The binder covers a patch of a cupin domain protein from Pseudomonadota, made up of an acid-rich loop near the start of the chain and the strands beside it. It is a helical minibinder of 94 residues that meets this surface with helices 1 and 3. All structures and binding outcomes described here come from computation, not measurement.

Target sequence: MPFIDLDEVCEEFVTPKHSTAFGRLVTGEQVELGVLRYKKGEGAEPHQHPHEQIFLVLSGVVRATLGGEVRDLHKGQVMHVPPNLLHGIRILEDAEVISAKGIVDGVGHRI

Starting binder, the first parent sequence: SYEEEKAEKREAIKQVRDLPEALLRALQGGDKKKLKKVLKNFKKEMKKLEKRYEKKVKKAKNDPELFALFADMLKQLRRVKKRQSQYVEDYLSQ

Predicted complex (target, then binder):
């Protein structure tokens, strides 16, 4: 369906091996969009993958680690994760985010 | 009507939100006995929703718009049930 209403998309914990991200995924052919939420103290353990990822904070505070650099991301701030670069996040205040991730071998966020 | 069935789908999705979230919170709590109880309830309630939409798909075979709406929901329900159950079952088997 080319037009998707997020209220018609089921929520799930999307990457349970690496994170507590909970929310909706819209899966295309080459990219996947996640509308995800986290609670304070949650996050994603440091990991890497071949998928390029762009991570936008809509609300809350996210401590992001990218390579060797650490930065606290607030509303409107973005982390660009190139393929295979080590990264992780820790949620400092309950957050909602948009995560755009490439699809590799038919899989985006559901690794 | 199509719009009424879309509204019903949205209400069912609210239930789907609560069920996987209960699993996640039970997993974070670390009590395997409680997690097993929550998993059993998750499977039971997800199966009820799945069966409801299986019936809707069958009844909609001659209505392409309703069929697509129900088939999409059924696909999502099956994916959520399978993936969330499998992850928790693997955790419990450790």
């Amino acid at each position: 369906m080319p037009f998707i209403d997020l209220d018609e998309v089921c929520e799930e914990f999307v990457t349970p091996k690496h994170s507590t991200a909970f929310g909706r995924l819209v899966t295309g052919e080459q990219v996947e969009l996640g509308v995800l939420r986290y609670k304070k103290g949650e996050g994603a353990e440091p990991h890497q993958h071949p998928h390029e990822q762009i991570f936008l904070v809509l609300s809350g505070v996210v401590r992001a680690t990218l390579g060797g650099e650490v930065r606290d991301l607030h509303k409107g701030q973005v982390m660009h994760v190139p393929p295979n670069l080590l990264h992780g996040i820790r949620i400092l205040e309950d957050a909602e985010v948009i995560s755009a991730k490439g699809i590799v071998d038919g899989v985006g966020h559901r690794i | 009507s199509y719009e009424e069935e879309k509204a019903e789908k949205r209400e069912a999705i609210k239930q789907v939100r609560d069920l996987p979230e209960a699993l996640l919170r039970a997993l974070q709590g670390g009590d395997k006995k409680k997690l097993k109880k929550v998993l059993k309830n998750f499977k039971k309630e997800m199966k009820k929703l799945e069966k409801r939409y299986e019936k809707k798909v069958k009844k909609a075979k001659n209505d392409p718009e309703l069929f697509a709406l129900f088939a999409d929901m059924l696909k999502q329900l099956r994916r959520v049930k399978k993936r969330q159950s499998q992850y928790v079952e693997d955790y419990l088997s450790q």

## Round 1: positions 5 and 17

Problem: In helix 1 of the binder, Glu5 has no steady target contact, and Arg17 rests against the target's Glu11. What do Glu5Ala and Arg17Asn do?

Solution: Predicted affinity rises, and the variant becomes the parent sequence. Asn17 hydrogen-bonds to both the backbone and side chain of Glu11, while Ala5 stays clear of the target. The short amide probably suits the loop, though its effect is not isolated.

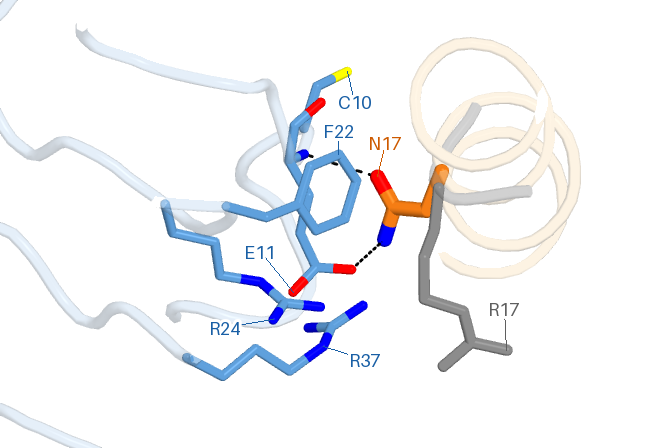
Arg17Asn near target Cys10, Glu11 and Arg24, with the old side chain gray, the new one orange and target residues blue. Here and below, any dashes link polar atoms that lie close in one sampled model; the text counts only contacts that most of the models share.

## Round 2: positions 16 and 17

Problem: Binder Val16 touches the target's Cys10, and Asn17 hydrogen-bonds to its Glu11. How do Val16Leu and Asn17Tyr fare?

Solution: Predicted affinity falls sharply, so the parent sequence stays. The variant cannot be placed reliably on the target. Both side chains grow and may crowd the loop, but either could be responsible.

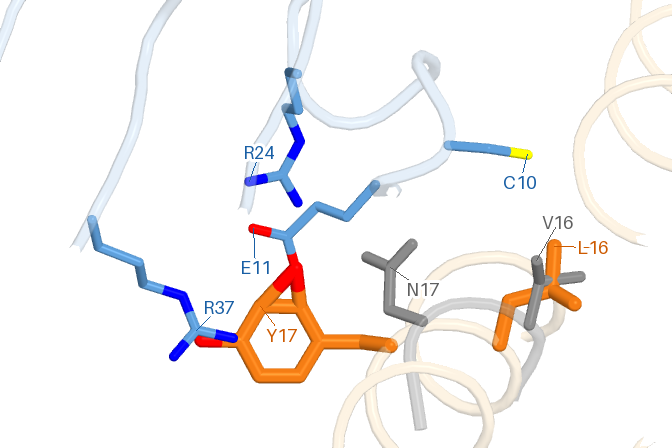
Val16Leu and Asn17Tyr beside target Cys10 and Glu11.

## Round 3: positions 23 and 79

Problem: Binder Leu23 lies against the target's Phe13, while Arg79, in helix 3, forms a salt bridge with target Glu12 and touches Arg110. What follows from Leu23Gln and Arg79Pro?

Solution: The pair is predicted to be severely damaging and is dropped. No dependable binding arrangement emerges. Proline may disrupt helix 3 as well as removing the charge, and glutamine makes a hydrophobic contact position polar.

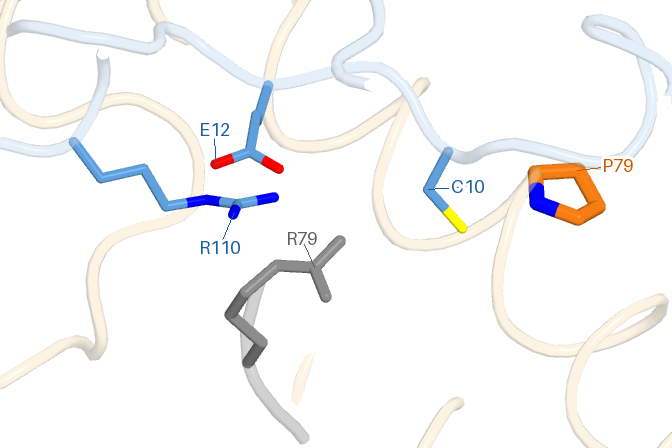
Arg79Pro, laid onto the parent's pose, near target Glu12 and Arg110.

## Round 4: position 13

Problem: Binder Ile13 sits against the target's Glu8, Val9 and Cys10. Does Ile13Val make a difference?

Solution: This mutation is predicted to strengthen binding and is carried forward. Val13 touches the same residues, so the contacts do not explain the gain. Having one carbon fewer may let it fit the loop more comfortably.

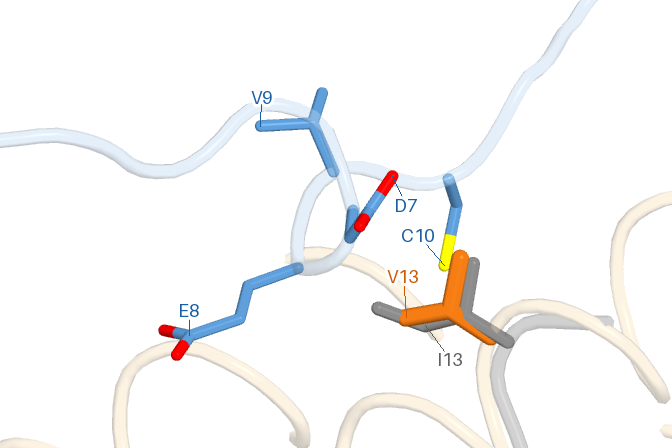
Ile13Val against target Glu8, Val9 and Cys10.

## Round 5: positions 9 and 20

Problem: Binder Lys9 touches the target's Glu8 and forms a salt bridge with it, and Pro20 meets target Phe13 and Phe22. What happens with Lys9Val and Pro20Ser?

Solution: The variant is expected to be a stronger binder and becomes the parent sequence. Binder Val9 still touches Glu8, now joined by Lys6, and Ser20 keeps only Phe22. Removing a proline may relax helix 1, but the two mutations are not separated.

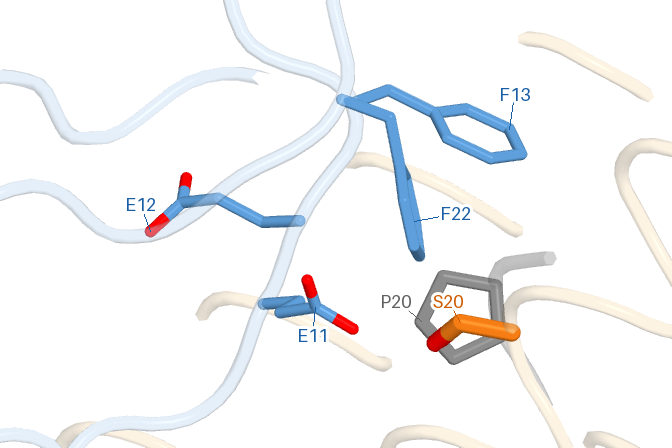
Pro20Ser near target Phe13 and Phe22.

## Round 6: positions 6 and 9

Problem: Binder Lys6 and Val9 both lean on the target's Glu8, the lysine also forming a salt bridge. How do Lys6Arg and Val9His compare?

Solution: Predicted affinity is lower, and neither is kept. Arg6 retains just the salt bridge, and His9 hydrogen-bonds to the Glu8 backbone. Binder Val13 loses target Val9 and binder Met73 loses target Cys10, suggesting a looser fit along the loop.

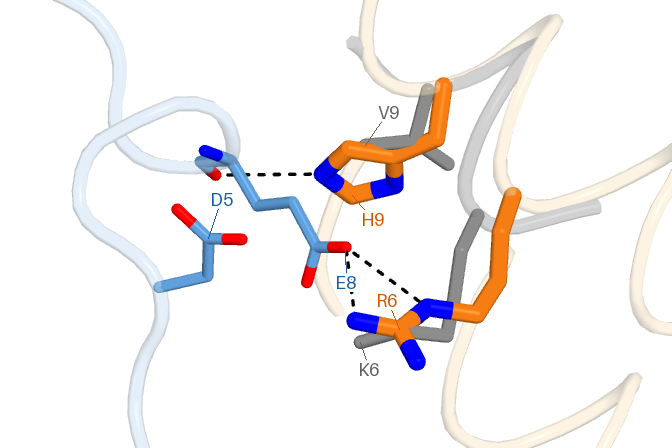
Lys6Arg and Val9His beside target Asp5 and Glu8.

## Round 7: positions 20 and 84

Problem: Binder Ser20 touches the target's Phe22, and Gln84, in helix 3, rests on target Phe13 and hydrogen-bonds to its backbone. What is the effect of Ser20Pro and Gln84Asn?

Solution: Together they are predicted to weaken binding, and the parent sequence stands. Both positions keep their contacts, which leaves the decline unexplained. It fits a cost for proline in helix 1, although the shorter Asn84 could also matter.

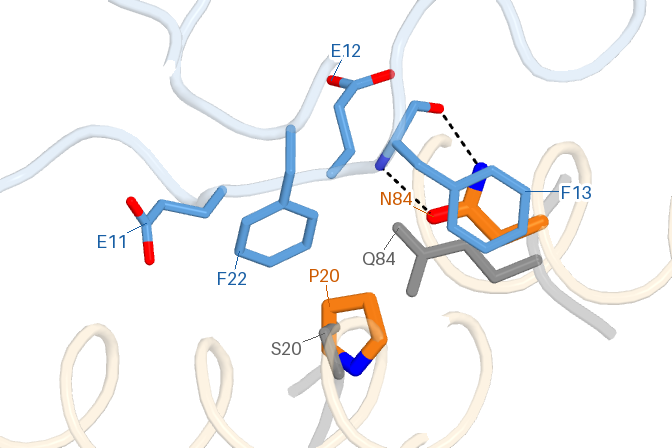
Ser20Pro and Gln84Asn around target Phe13 and Phe22.

## Round 8: position 69

Problem: Leu69, in the binder's helix 3, only grazes the target's Met1 and Glu8. What does Leu69Val change?

Solution: Predicted affinity is essentially unchanged, and leucine stays. Val69 makes no lasting contact, so this position probably contributes little.

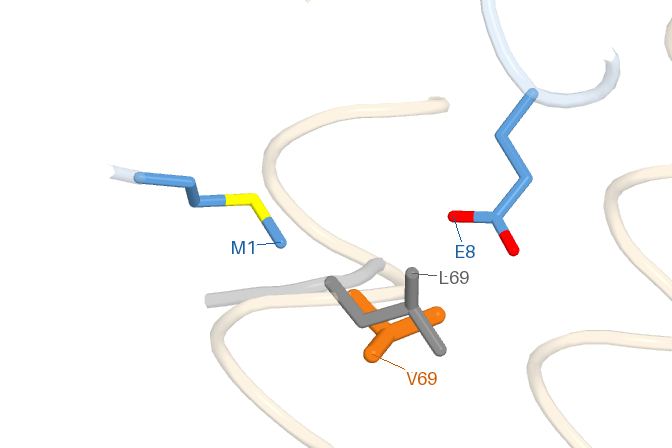
Leu69Val near target Met1 and Glu8.

## Round 9: positions 9 and 21

Problem: Binder Val9 contacts the target's Glu8, and Glu21 forms a salt bridge with target Arg37. What comes of Val9Tyr and Glu21Trp?

Solution: Predicted affinity falls, and the variant is set aside. Tyr9 still meets Glu8, while Trp21 lies against target Phe22 and Arg37 without the salt bridge. Binder Val13 again loses target Val9, so a ring at binder position 9 may displace the helix; the lost charge pair may also count.

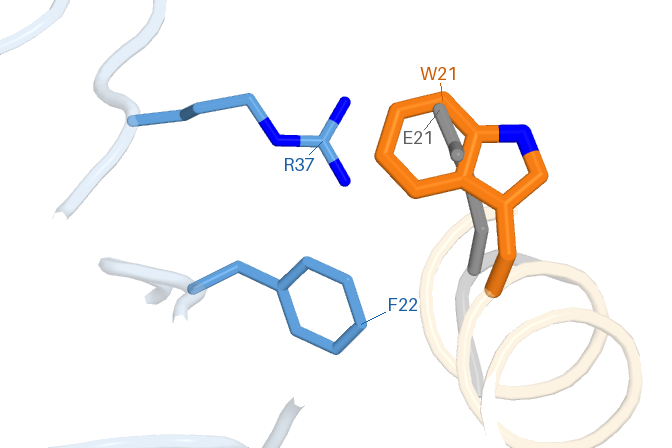
Glu21Trp beside target Phe22 and Arg37.

## Round 10: positions 17 and 28

Problem: Binder Asn17 hydrogen-bonds to the backbone of the target's Glu11, and Gln28 to target Glu42. How do Asn17Asp and Gln28Ser perform?

Solution: The pair is predicted to be tolerated, without a gain, and is not adopted. Asp17 keeps the backbone bond and forms a salt bridge with the target's Arg24, but sits near the like charge of Glu11. Ser28 loses Glu42. These effects may cancel.

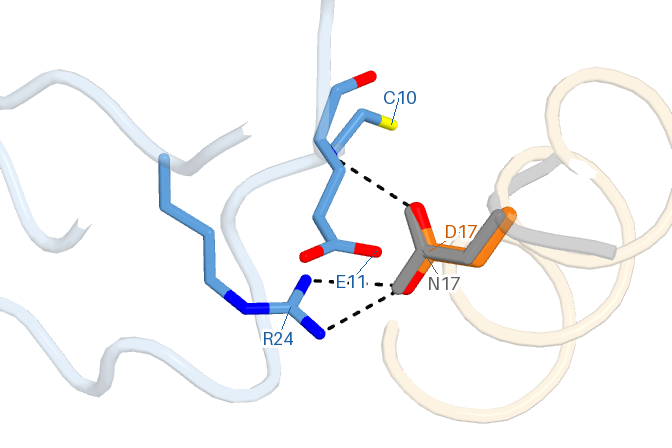
Asn17Asp near target Glu11 and Arg24.

## Round 11: position 24

Problem: Binder Leu24 nestles against the target's Phe13 and Phe22. What does Leu24Tyr do here?

Solution: Predicted affinity holds about level, so the parent sequence remains. Tyr24 keeps Phe13 and trades the Phe22 contact for a hydrogen bond to target Glu42, apparently an even exchange.

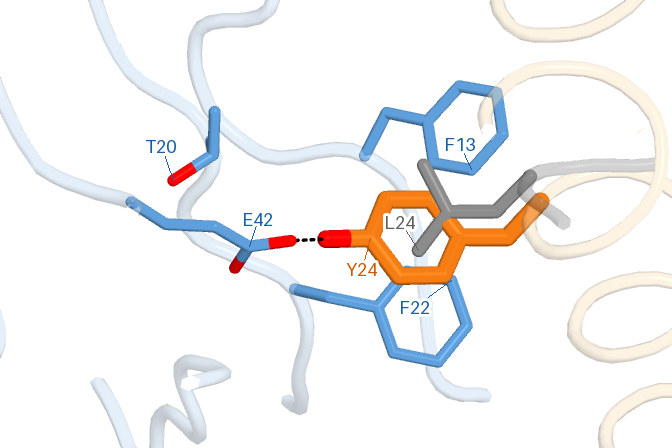
Leu24Tyr among target Phe13, Phe22 and Glu42.

## Round 12: positions 69 and 87

Problem: Binder Leu69 lies at the fringe, brushing target Met1 and Glu8, while Tyr87 touches the target's Pro16 and hydrogen-bonds to its backbone. What about Leu69Ser and Tyr87Ala?

Solution: Predicted binding is much the same, and neither is carried forward. Ser69 has no steady contact, and Ala87 touches Pro16 without the hydrogen bond. Neither large side chain seems essential.

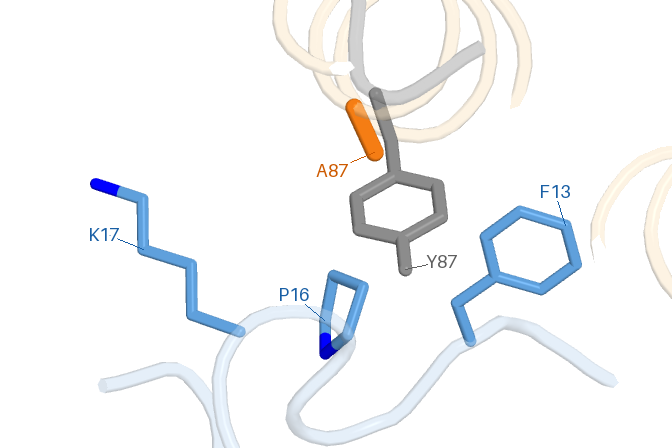
Tyr87Ala near target Phe13, Pro16 and Lys17.

## Round 13: positions 24 and 28

Problem: Binder Leu24 contacts the target's Phe13 and Phe22, and Gln28 hydrogen-bonds to its Glu42. How does the design respond to Leu24Arg and Gln28Arg?

Solution: The pair is predicted to be advantageous and enters the parent sequence. Both arginines form salt bridges with Glu42. Binder Arg24 keeps both phenylalanines, Arg28 touches target Lys39, and Leu27 replaces Leu23 against Phe13. Arginine's long stem and charged tip probably suit this mixed surface despite the nearby target Arg37, though neither mutation is tested alone.

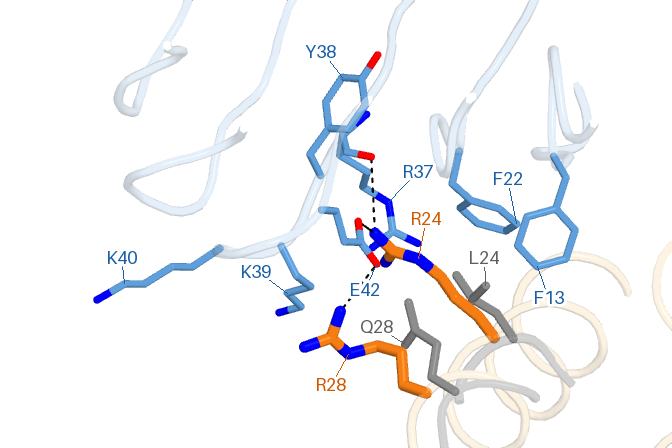
Leu24Arg and Gln28Arg with target Phe13, Phe22, Arg37, Lys39 and Glu42.

## Round 14: positions 27 and 79

Problem: Binder Leu27 touches the target's Phe13, and Arg79 pairs with target Glu12 while lying against the like-charged Arg110. What results from Leu27Val and Arg79His?

Solution: The variant is expected to be a weaker binder and is discarded. Val27 no longer reaches Phe13, and His79 hydrogen-bonds to Glu12 and Arg110 in place of the salt bridge. Either loss could account for the result.

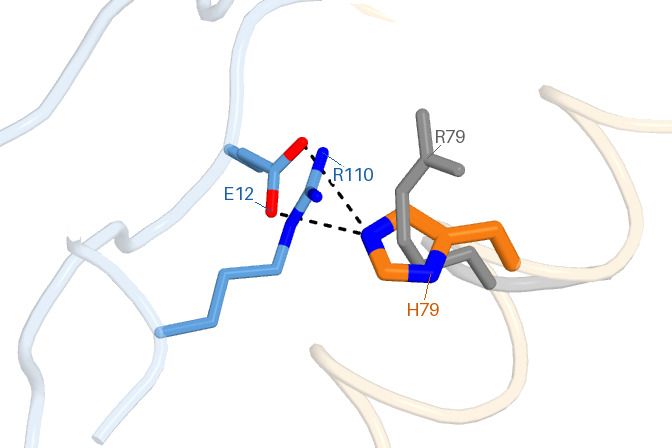
Arg79His beside target Glu12 and Arg110.

## Round 15: position 79

Problem: Binder Arg79 sits between the target's acidic Glu12 and basic Arg110. What does Arg79Phe do by itself?

Solution: Predicted affinity is lower, so arginine stays. Phe79 touches Arg110 but loses Glu12. The salt bridge appears to be worth more than relief from charge repulsion, consistent with the histidine and proline variants.

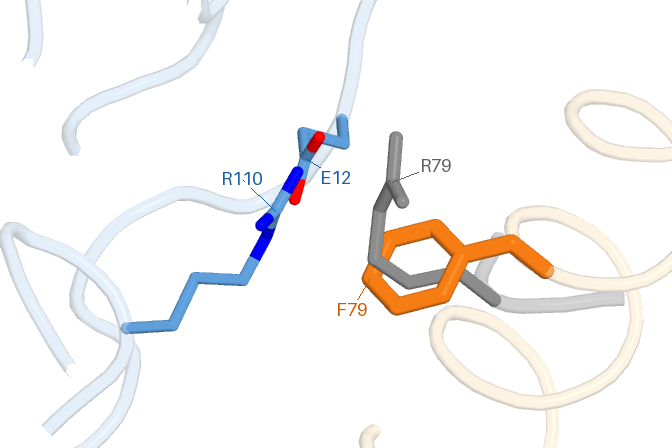
Arg79Phe beside target Glu12 and Arg110.

## Round 16: positions 21 and 83

Problem: Binder Glu21 forms a salt bridge with the target's Arg37. Binder Arg83 forms one with target Glu12, hydrogen-bonds to the backbone of Phe13 and Val14, and touches Arg110. How do Glu21Arg and Arg83Tyr fare?

Solution: These mutations are predicted to weaken binding and are not kept. Arg21 gains a salt bridge with target Glu11 and touches Phe22, but faces the like charge of Arg37. Tyr83 retains only Arg110. Losing the polar network at position 83 is a plausible cause, as is the charge reversal.

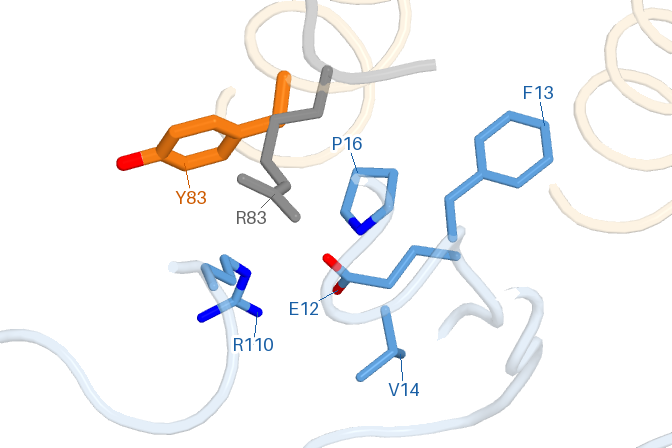
Arg83Tyr near target Glu12, Phe13, Val14 and Arg110.

## Round 17: position 6

Problem: Binder Lys6 rests against the target's Glu8 and forms a salt bridge with it. What does Lys6Arg do alone?

Solution: The mutation is predicted to be tolerated, with no clear change, and lysine stays. Arg6 preserves the salt bridge, so either base seems to serve. This points to Val9His as the likelier cause of the decline in round 6.

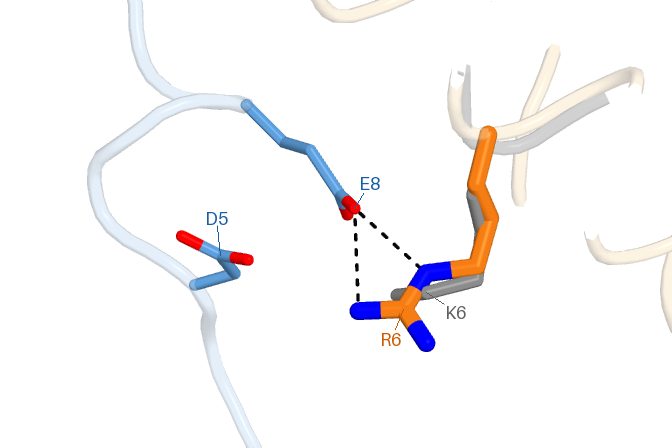
Lys6Arg beside target Asp5 and Glu8.

## The resulting design

The best design comes from round 13 and carries Glu5Ala, Lys9Val, Ile13Val, Arg17Asn, Pro20Ser, Leu24Arg and Gln28Arg. Its predicted affinity is far higher than that of the starting binder, and its interface is modelled with confidence.

Final sequence: SYEEAKAEVREAVKQVNDLSEALRRALRGGDKKKLKKVLKNFKKEMKKLEKRYEKKVKKAKNDPELFALFADMLKQLRRVKKRQSQYVEDYLSQ

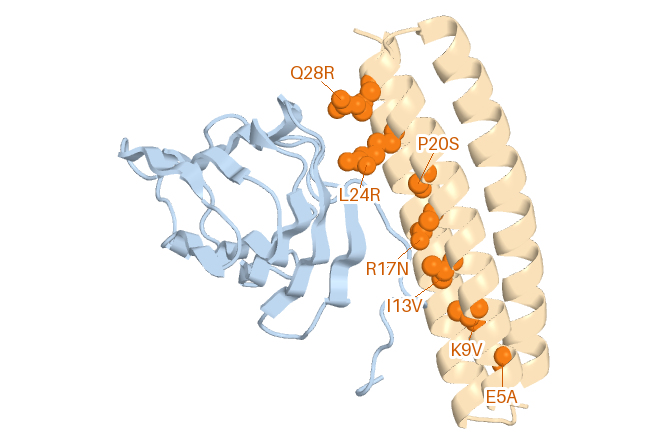
The final complex, with the target pale blue, the binder pale orange and side chains that differ from the start as orange spheres.

## What this target wants

The predictions favor basic side chains facing the target's acids: lysine or arginine at binder position 6 for Glu8, Arg79 and Arg83 for Glu12, and arginines at 24 and 28 for Glu42. Binder Glu21 supplies the opposite charge for target Arg37.

Along the target's loop from Glu8 to Glu11, they favor compact residues: valines at binder positions 9, 13 and 16, and a short hydrogen-bonding residue such as asparagine at 17. Binder Arg10, Met73 and Gln76 also hold the loop in the model, but are never varied. Target Phe13 and Phe22 are covered by binder Ser20, Arg24, Leu27 and Gln84, while positions 69 and 87 appear permissive.

The predictions argue against giving up the salt bridge at binder position 79. On the less certain evidence of paired mutations, they also disfavor helical prolines at 20 and 79, rings at 9, added bulk at 16 and 17, and removing the charge partners at 21 and 83.